User: The target is an archaeal DsrE family protein: MLMASRVLVIVATGDREKALAGLMYAKNASKYGWVEDVKLILFGPSERLAAEDEEVGGRVRELSHLHPYACKAVSDRYETSERLRELGVEVEYVGSIVSRFIKEGYTPLVW
The starting nanobody is: QVQLVESGGGPVEAGGSLRLSCAASGRTDDIFAMAWFRQAPGKEREFLSVLFWASGYTSIADSVKGRFTMSRDPAKITVYLQMNGLKPEDTAVYYCAANTNPYGSNYDGEKYYDDWGQGTQVTVSS
Where do they meet?

Reply: All structures and outcomes here are computed, and none is measured in an assay. Numbering runs sequentially along each chain. The binder starts on a target helix, with F52 against S64 and H65, Y57 against R61 and E62, and S55 hydrogen-bonding to R61 and S64. Binder Y107 also rests on H65, while F32 and P102 lean on the target's loop residue H67.

User: Could the first mutation, S105T in CDR3, cost the binder some grip?

Reply: No, the predicted grip tightens greatly. Serine only grazes target S30, E36 and H65, whereas threonine packs against S30 and hydrogen-bonds to its backbone. The added methyl may fill space and orient the hydroxyl. This becomes the best design so far, on which the next round builds.

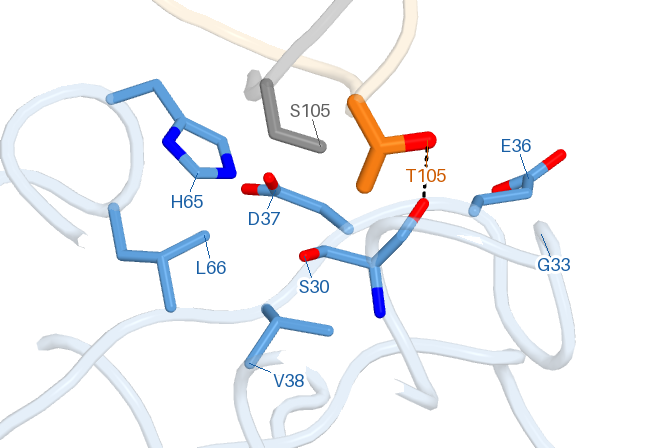
S105T near target S30, E36 and H65, with the old side chain gray, the new one orange and target residues blue. Only one of the repeated predictions is pictured each time, with dashes for its possible hydrogen bonds; only those that persist from model to model count as bonds in the text.

User: How does G56D in CDR2 change binding?

Reply: It leaves predicted binding about as is. Glycine skims target R61, and aspartate gains a backbone hydrogen bond to it, but no salt bridge appears. G56 stays.

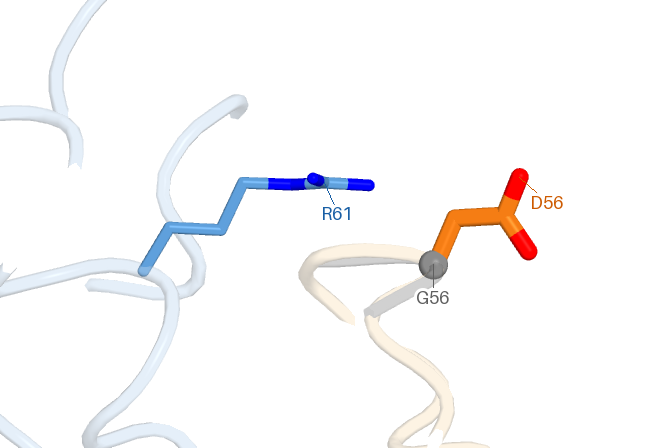
G56D beside target R61.

User: Does D108N in CDR3 make the association less stable?

Reply: No, the modelled association becomes more stable. Neither residue touches the target steadily, so contacts don't explain it. Removing a negative charge might help indirectly. N108 is carried forward.

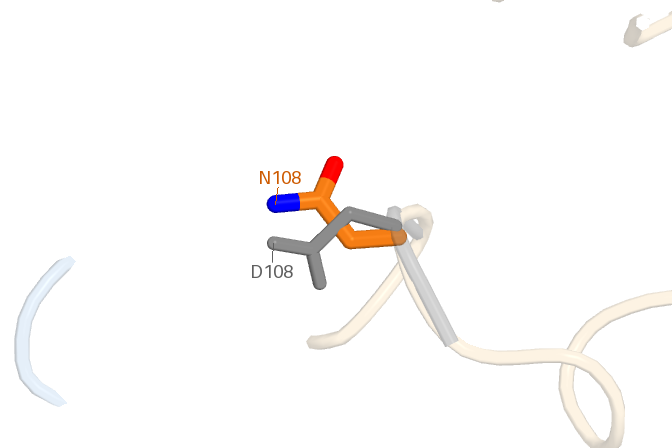
D108N, with no target residue close enough to draw.

User: Does A54R/S55Y/N106G improve recognition?

Reply: Yes, predicted recognition improves, and the pose shifts. A54 packs on target G88, while R54 only brushes H67. Y55 trades serine's hydrogen bonds for packing on S64 and G88. G106 makes a backbone-to-backbone hydrogen bond with S30, where asparagine had no steady contact.

Binder T105 now bonds to the backbone of target V35, and Y107 packs on S30 and pairs backbones with K31. Binder F32, F52 and Y57 let go of H67, S64 and R61, respectively. No single mutation can be credited, and all three join the best design so far.

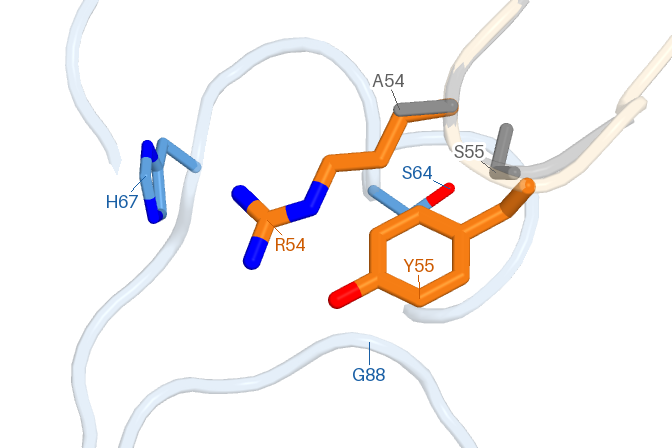
S55Y and A54R near target S64, H67 and G88, with the old binder laid onto the new pose.

User: Would F52L in CDR2 leave binding unaffected?

Reply: No, predicted binding drops sharply. Both residues pack on target H65, but a flat aromatic ring probably fits the histidine better than branched leucine does. F52 stays.

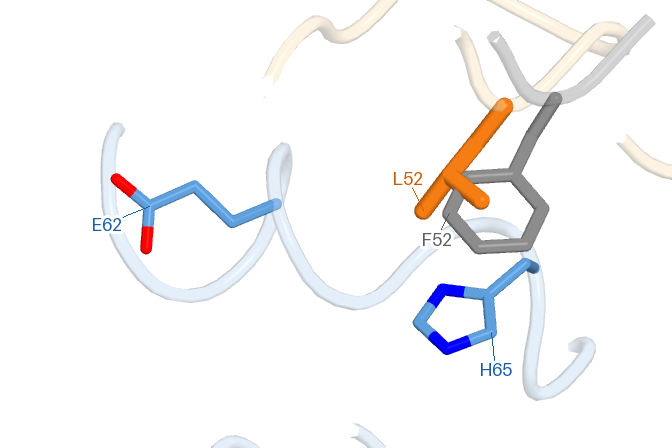
F52L beside target E62 and H65.

User: Should R54L/Y55L/G106S go into affinity maturation?

Reply: No, it is predicted to undermine binding severely, leaving no reliable pose. It alters the binder residues that meet target H67, S64 and G88, along with the glycine bonded to S30. That glycine may allow a backbone shape that serine resists, but the effects can't be separated.

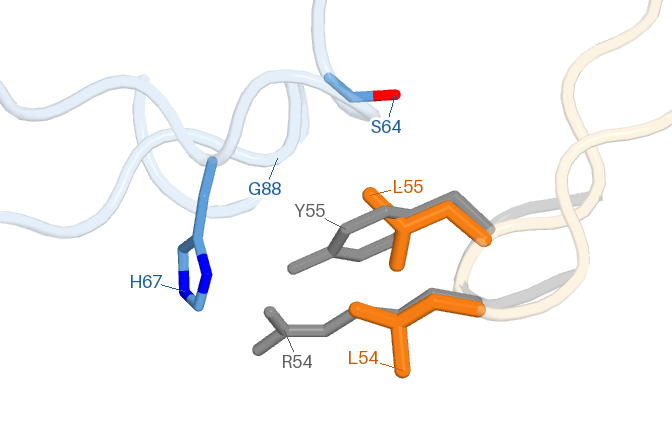
Y55L and R54L near target S64, H67 and G88, with the variant laid onto the earlier pose.

User: Could Y55S/T105S/Y107G cost the binder some grip?

Reply: Yes, the predicted grip loosens drastically, and the placement becomes uncertain. All three side chains shrink, taking away bulk that rests on target S64 and G88 (Y55), S30, E36 and D37 (T105), and S30 and K31 (Y107). Each one's share is unknown, and none is kept.

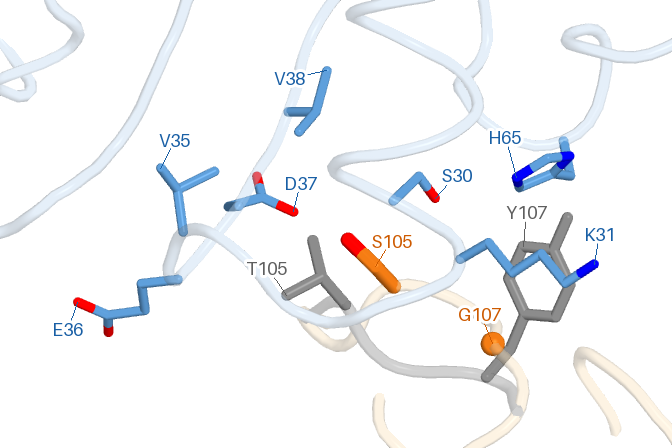
T105S and Y107G near target S30, K31, E36 and D37, with the variant laid onto the earlier pose.

User: What does F32M/Y55H/Y107S do to binding?

Reply: It badly erodes predicted binding, with no trustworthy pose. The set replaces the rings lying against target H65 (F32, in CDR1), S64 and G88 (Y55), and S30 and K31 (Y107). Lost packing is a plausible cause, though no one position can be blamed. The set is dropped.

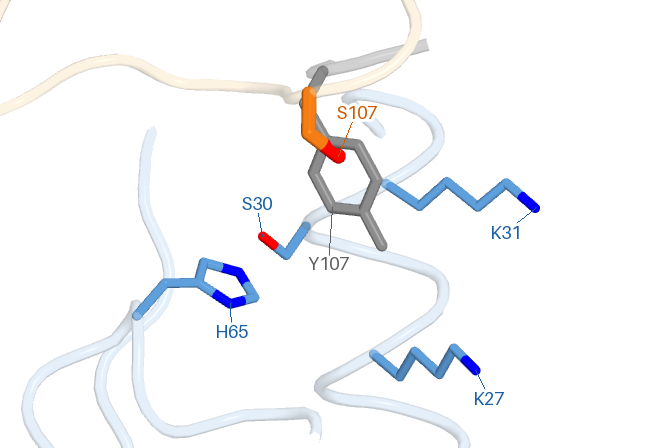
Y107S near target K27, S30 and K31, with the variant laid onto the earlier pose.

User: Does Y107N alone make the association less stable?

Reply: Yes, the modelled association is far less stable and has no clear pose, so Y107 stays. Asparagine could in principle keep the backbone bond to target K31, which suggests that the ring's packing on S30 and K31 matters.

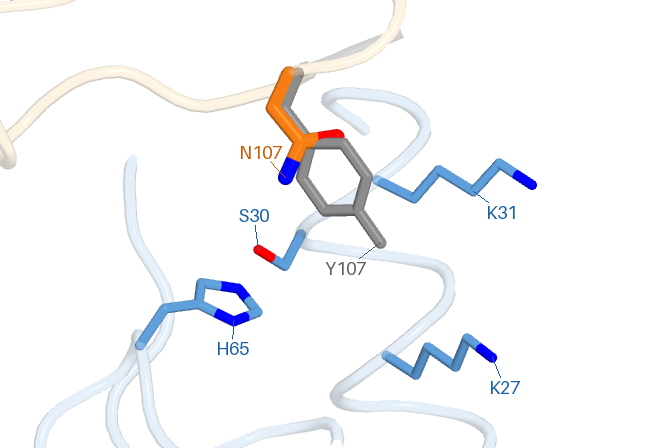
Y107N near target S30 and K31, with the variant laid onto the earlier pose.

User: Does Y103H in CDR3 improve recognition?

Reply: No, predicted recognition worsens. In the best design so far, Y103 hydrogen-bonds to target R6 and E36 and packs on both, plus D37. Histidine bonds to K39 instead, and binder G104 loses its backbone bond to D37. The shorter side chain probably can't span this charged patch, so Y103 stays.

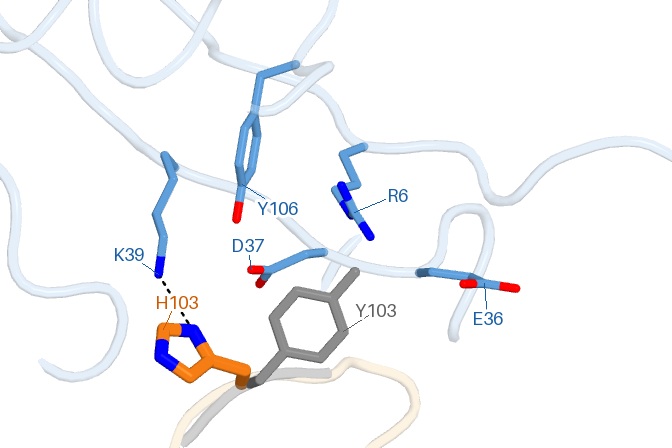
Y103H among target R6, E36, D37 and K39.

User: Would Y57F in CDR2 leave binding unaffected?

Reply: Yes, predicted binding is essentially unaffected. Either ring packs on target E62, so the hydroxyl seems dispensable. With nothing gained, Y57 remains.

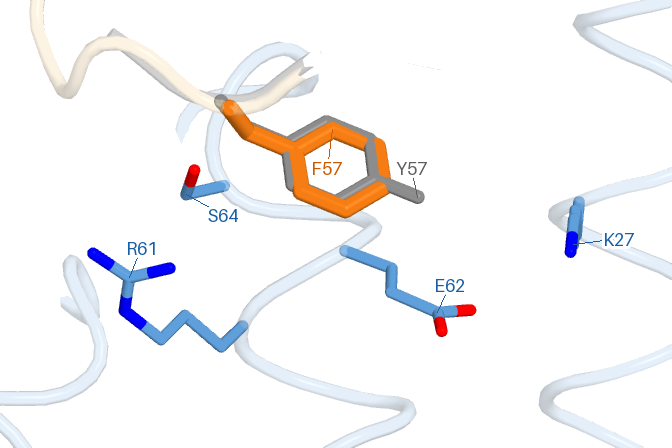
Y57F near target R61, E62 and S64.

User: Should F52S go into affinity maturation?

Reply: No, it is expected to weaken binding greatly, and no dependable pose emerges. Serine is probably too small to replace the ring on target H65. Together with leucine's result, this points to a need for an aromatic face.

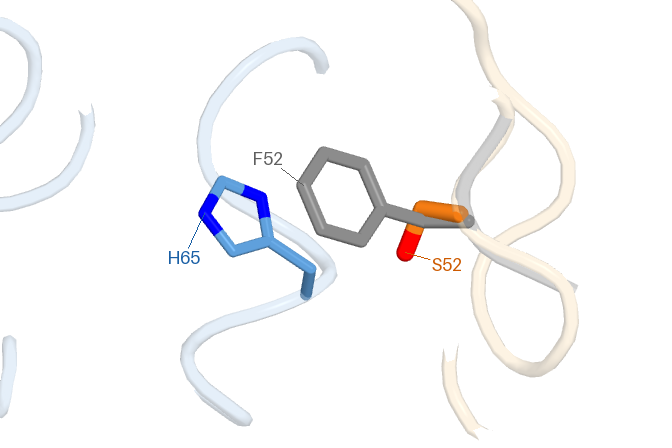
F52S beside target H65, with the variant laid onto the earlier pose.

User: Could Y55D cost the binder some grip?

Reply: Yes, the predicted grip loosens greatly. Aspartate gives up packing on target S64 and G88 for a salt bridge with R61 and a hydrogen bond to S64, and binder Y57 regains R61. These attractive contacts don't explain the loss, though stripping water from a charged group may cost more than they repay. Y55 stays.

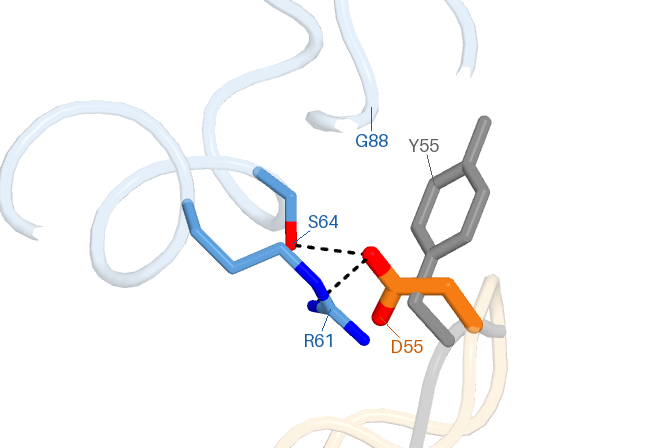
Y55D near target R61, S64 and G88.

User: How does Y55F/Y103F/G106S change binding?

Reply: It erodes predicted binding heavily, leaving the pose unresolved. F103 lacks the hydroxyl to bond with target R6 and E36, F55 alters the ring on S64 and G88, and S106 may strain the backbone bonded to S30. Any could contribute, and none is kept.

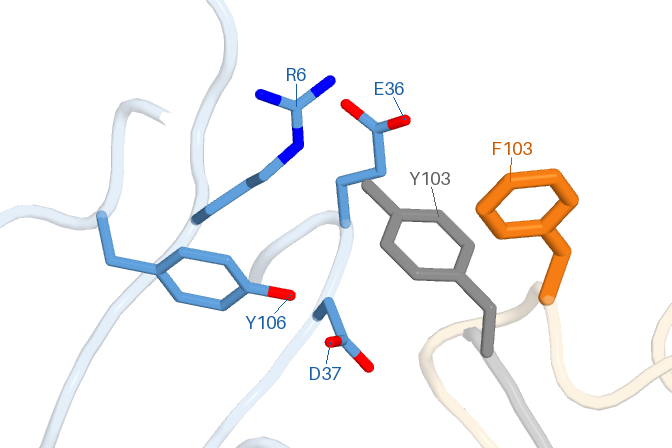
Y103F near target R6, E36 and D37, with the variant laid onto the earlier pose.

User: Does Y107R make the association less stable?

Reply: Yes, it is predicted to be much less stable, with no convincing pose. Arginine is large but flexible, and it brings positive charge near target K27 and K31. Like asparagine, it lacks the aromatic ring that seems to suit S30 and K31. Y107 stays.

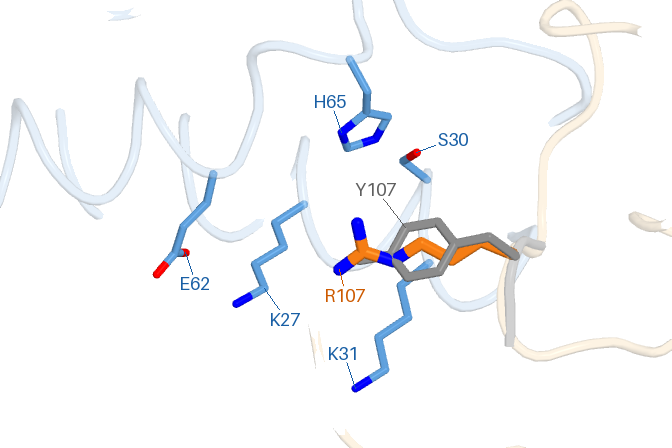
Y107R near target K27, S30 and K31, with the variant laid onto the earlier pose.

User: Does N108W improve recognition?

Reply: No, predicted recognition worsens markedly. In the current pose, N108 pairs backbones with target K31 and packs on K31 and Y32. Tryptophan keeps the K31 contacts but loses Y32, perhaps because it is too bulky to settle there. N108 stays.

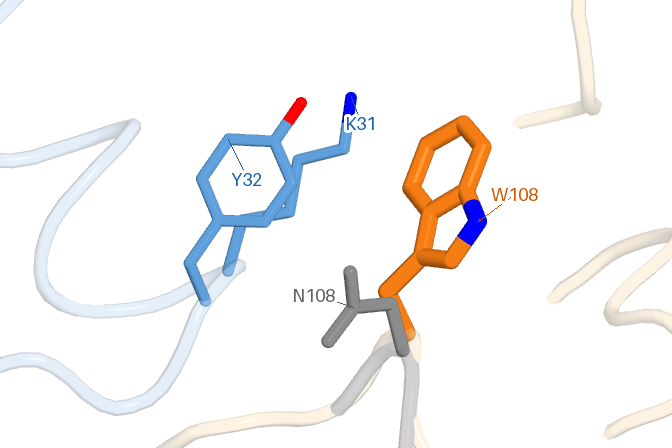
N108W beside target K31 and Y32.

User: Would Y55A leave binding unaffected?

Reply: Yes, predicted binding is about the same, although alanine merely grazes target S64 and loses G88. The ring therefore seems dispensable, and aspartate's penalty more likely reflects what it adds than what it removes. Y55 is retained.

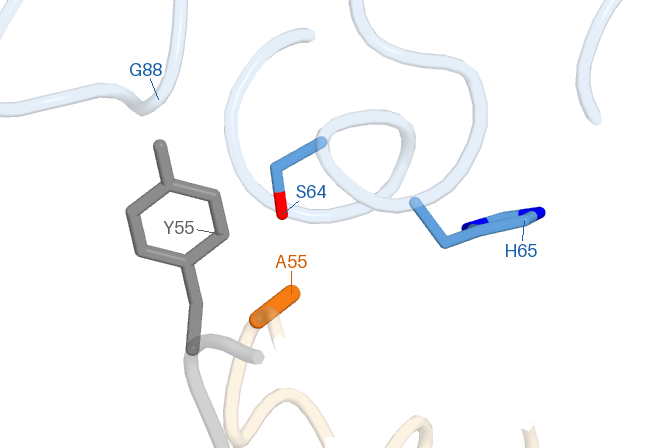
Y55A near target S64, H65 and G88.

User: Which design is best overall?

Reply: The one from round four, carrying A54R/S55Y/S105T/N106G/D108N. It has a confidently modelled interface and is predicted to bind far better than the start.

Its sequence is: QVQLVESGGGPVEAGGSLRLSCAASGRTDDIFAMAWFRQAPGKEREFLSVLFWRYGYTSIADSVKGRFTMSRDPAKITVYLQMNGLKPEDTAVYYCAANTNPYGTGYNGEKYYDDWGQGTQVTVSS

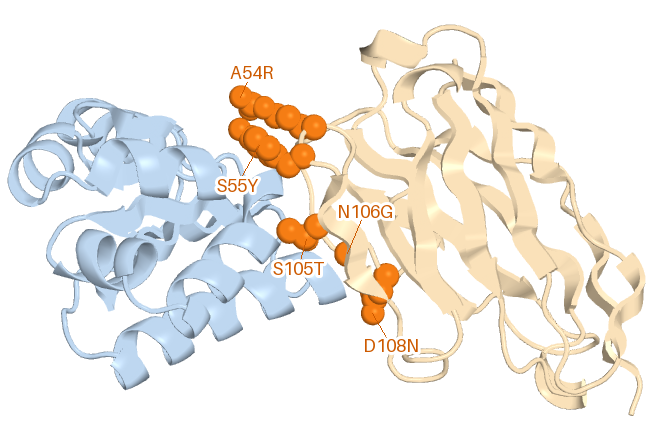
The final complex, with the target pale blue, the binder pale orange and side chains that differ from the start as orange spheres.

User: What does this target want from a binder?

Reply: The predictions favor a CDR3 that lies along target S30 to D37 and makes backbone hydrogen bonds there. They prefer tyrosine at binder 103 to reach target R6 and E36, threonine at 105, tyrosine at 107 against S30 and K31, and compact, neutral asparagine at 108 beside K31 and Y32. Glycines at 104 and 106 supply backbone bonds, though neither is tested alone.

On the target's helix, they favor an aromatic ring at binder 52 against H65, which F32 also touches. Position 57 accepts tyrosine or phenylalanine, and 55 accepts tyrosine or alanine. They argue against losing the rings at 52 or 107, histidine at 103, tryptophan at 108, and aspartate at 55, even though it forms a salt bridge.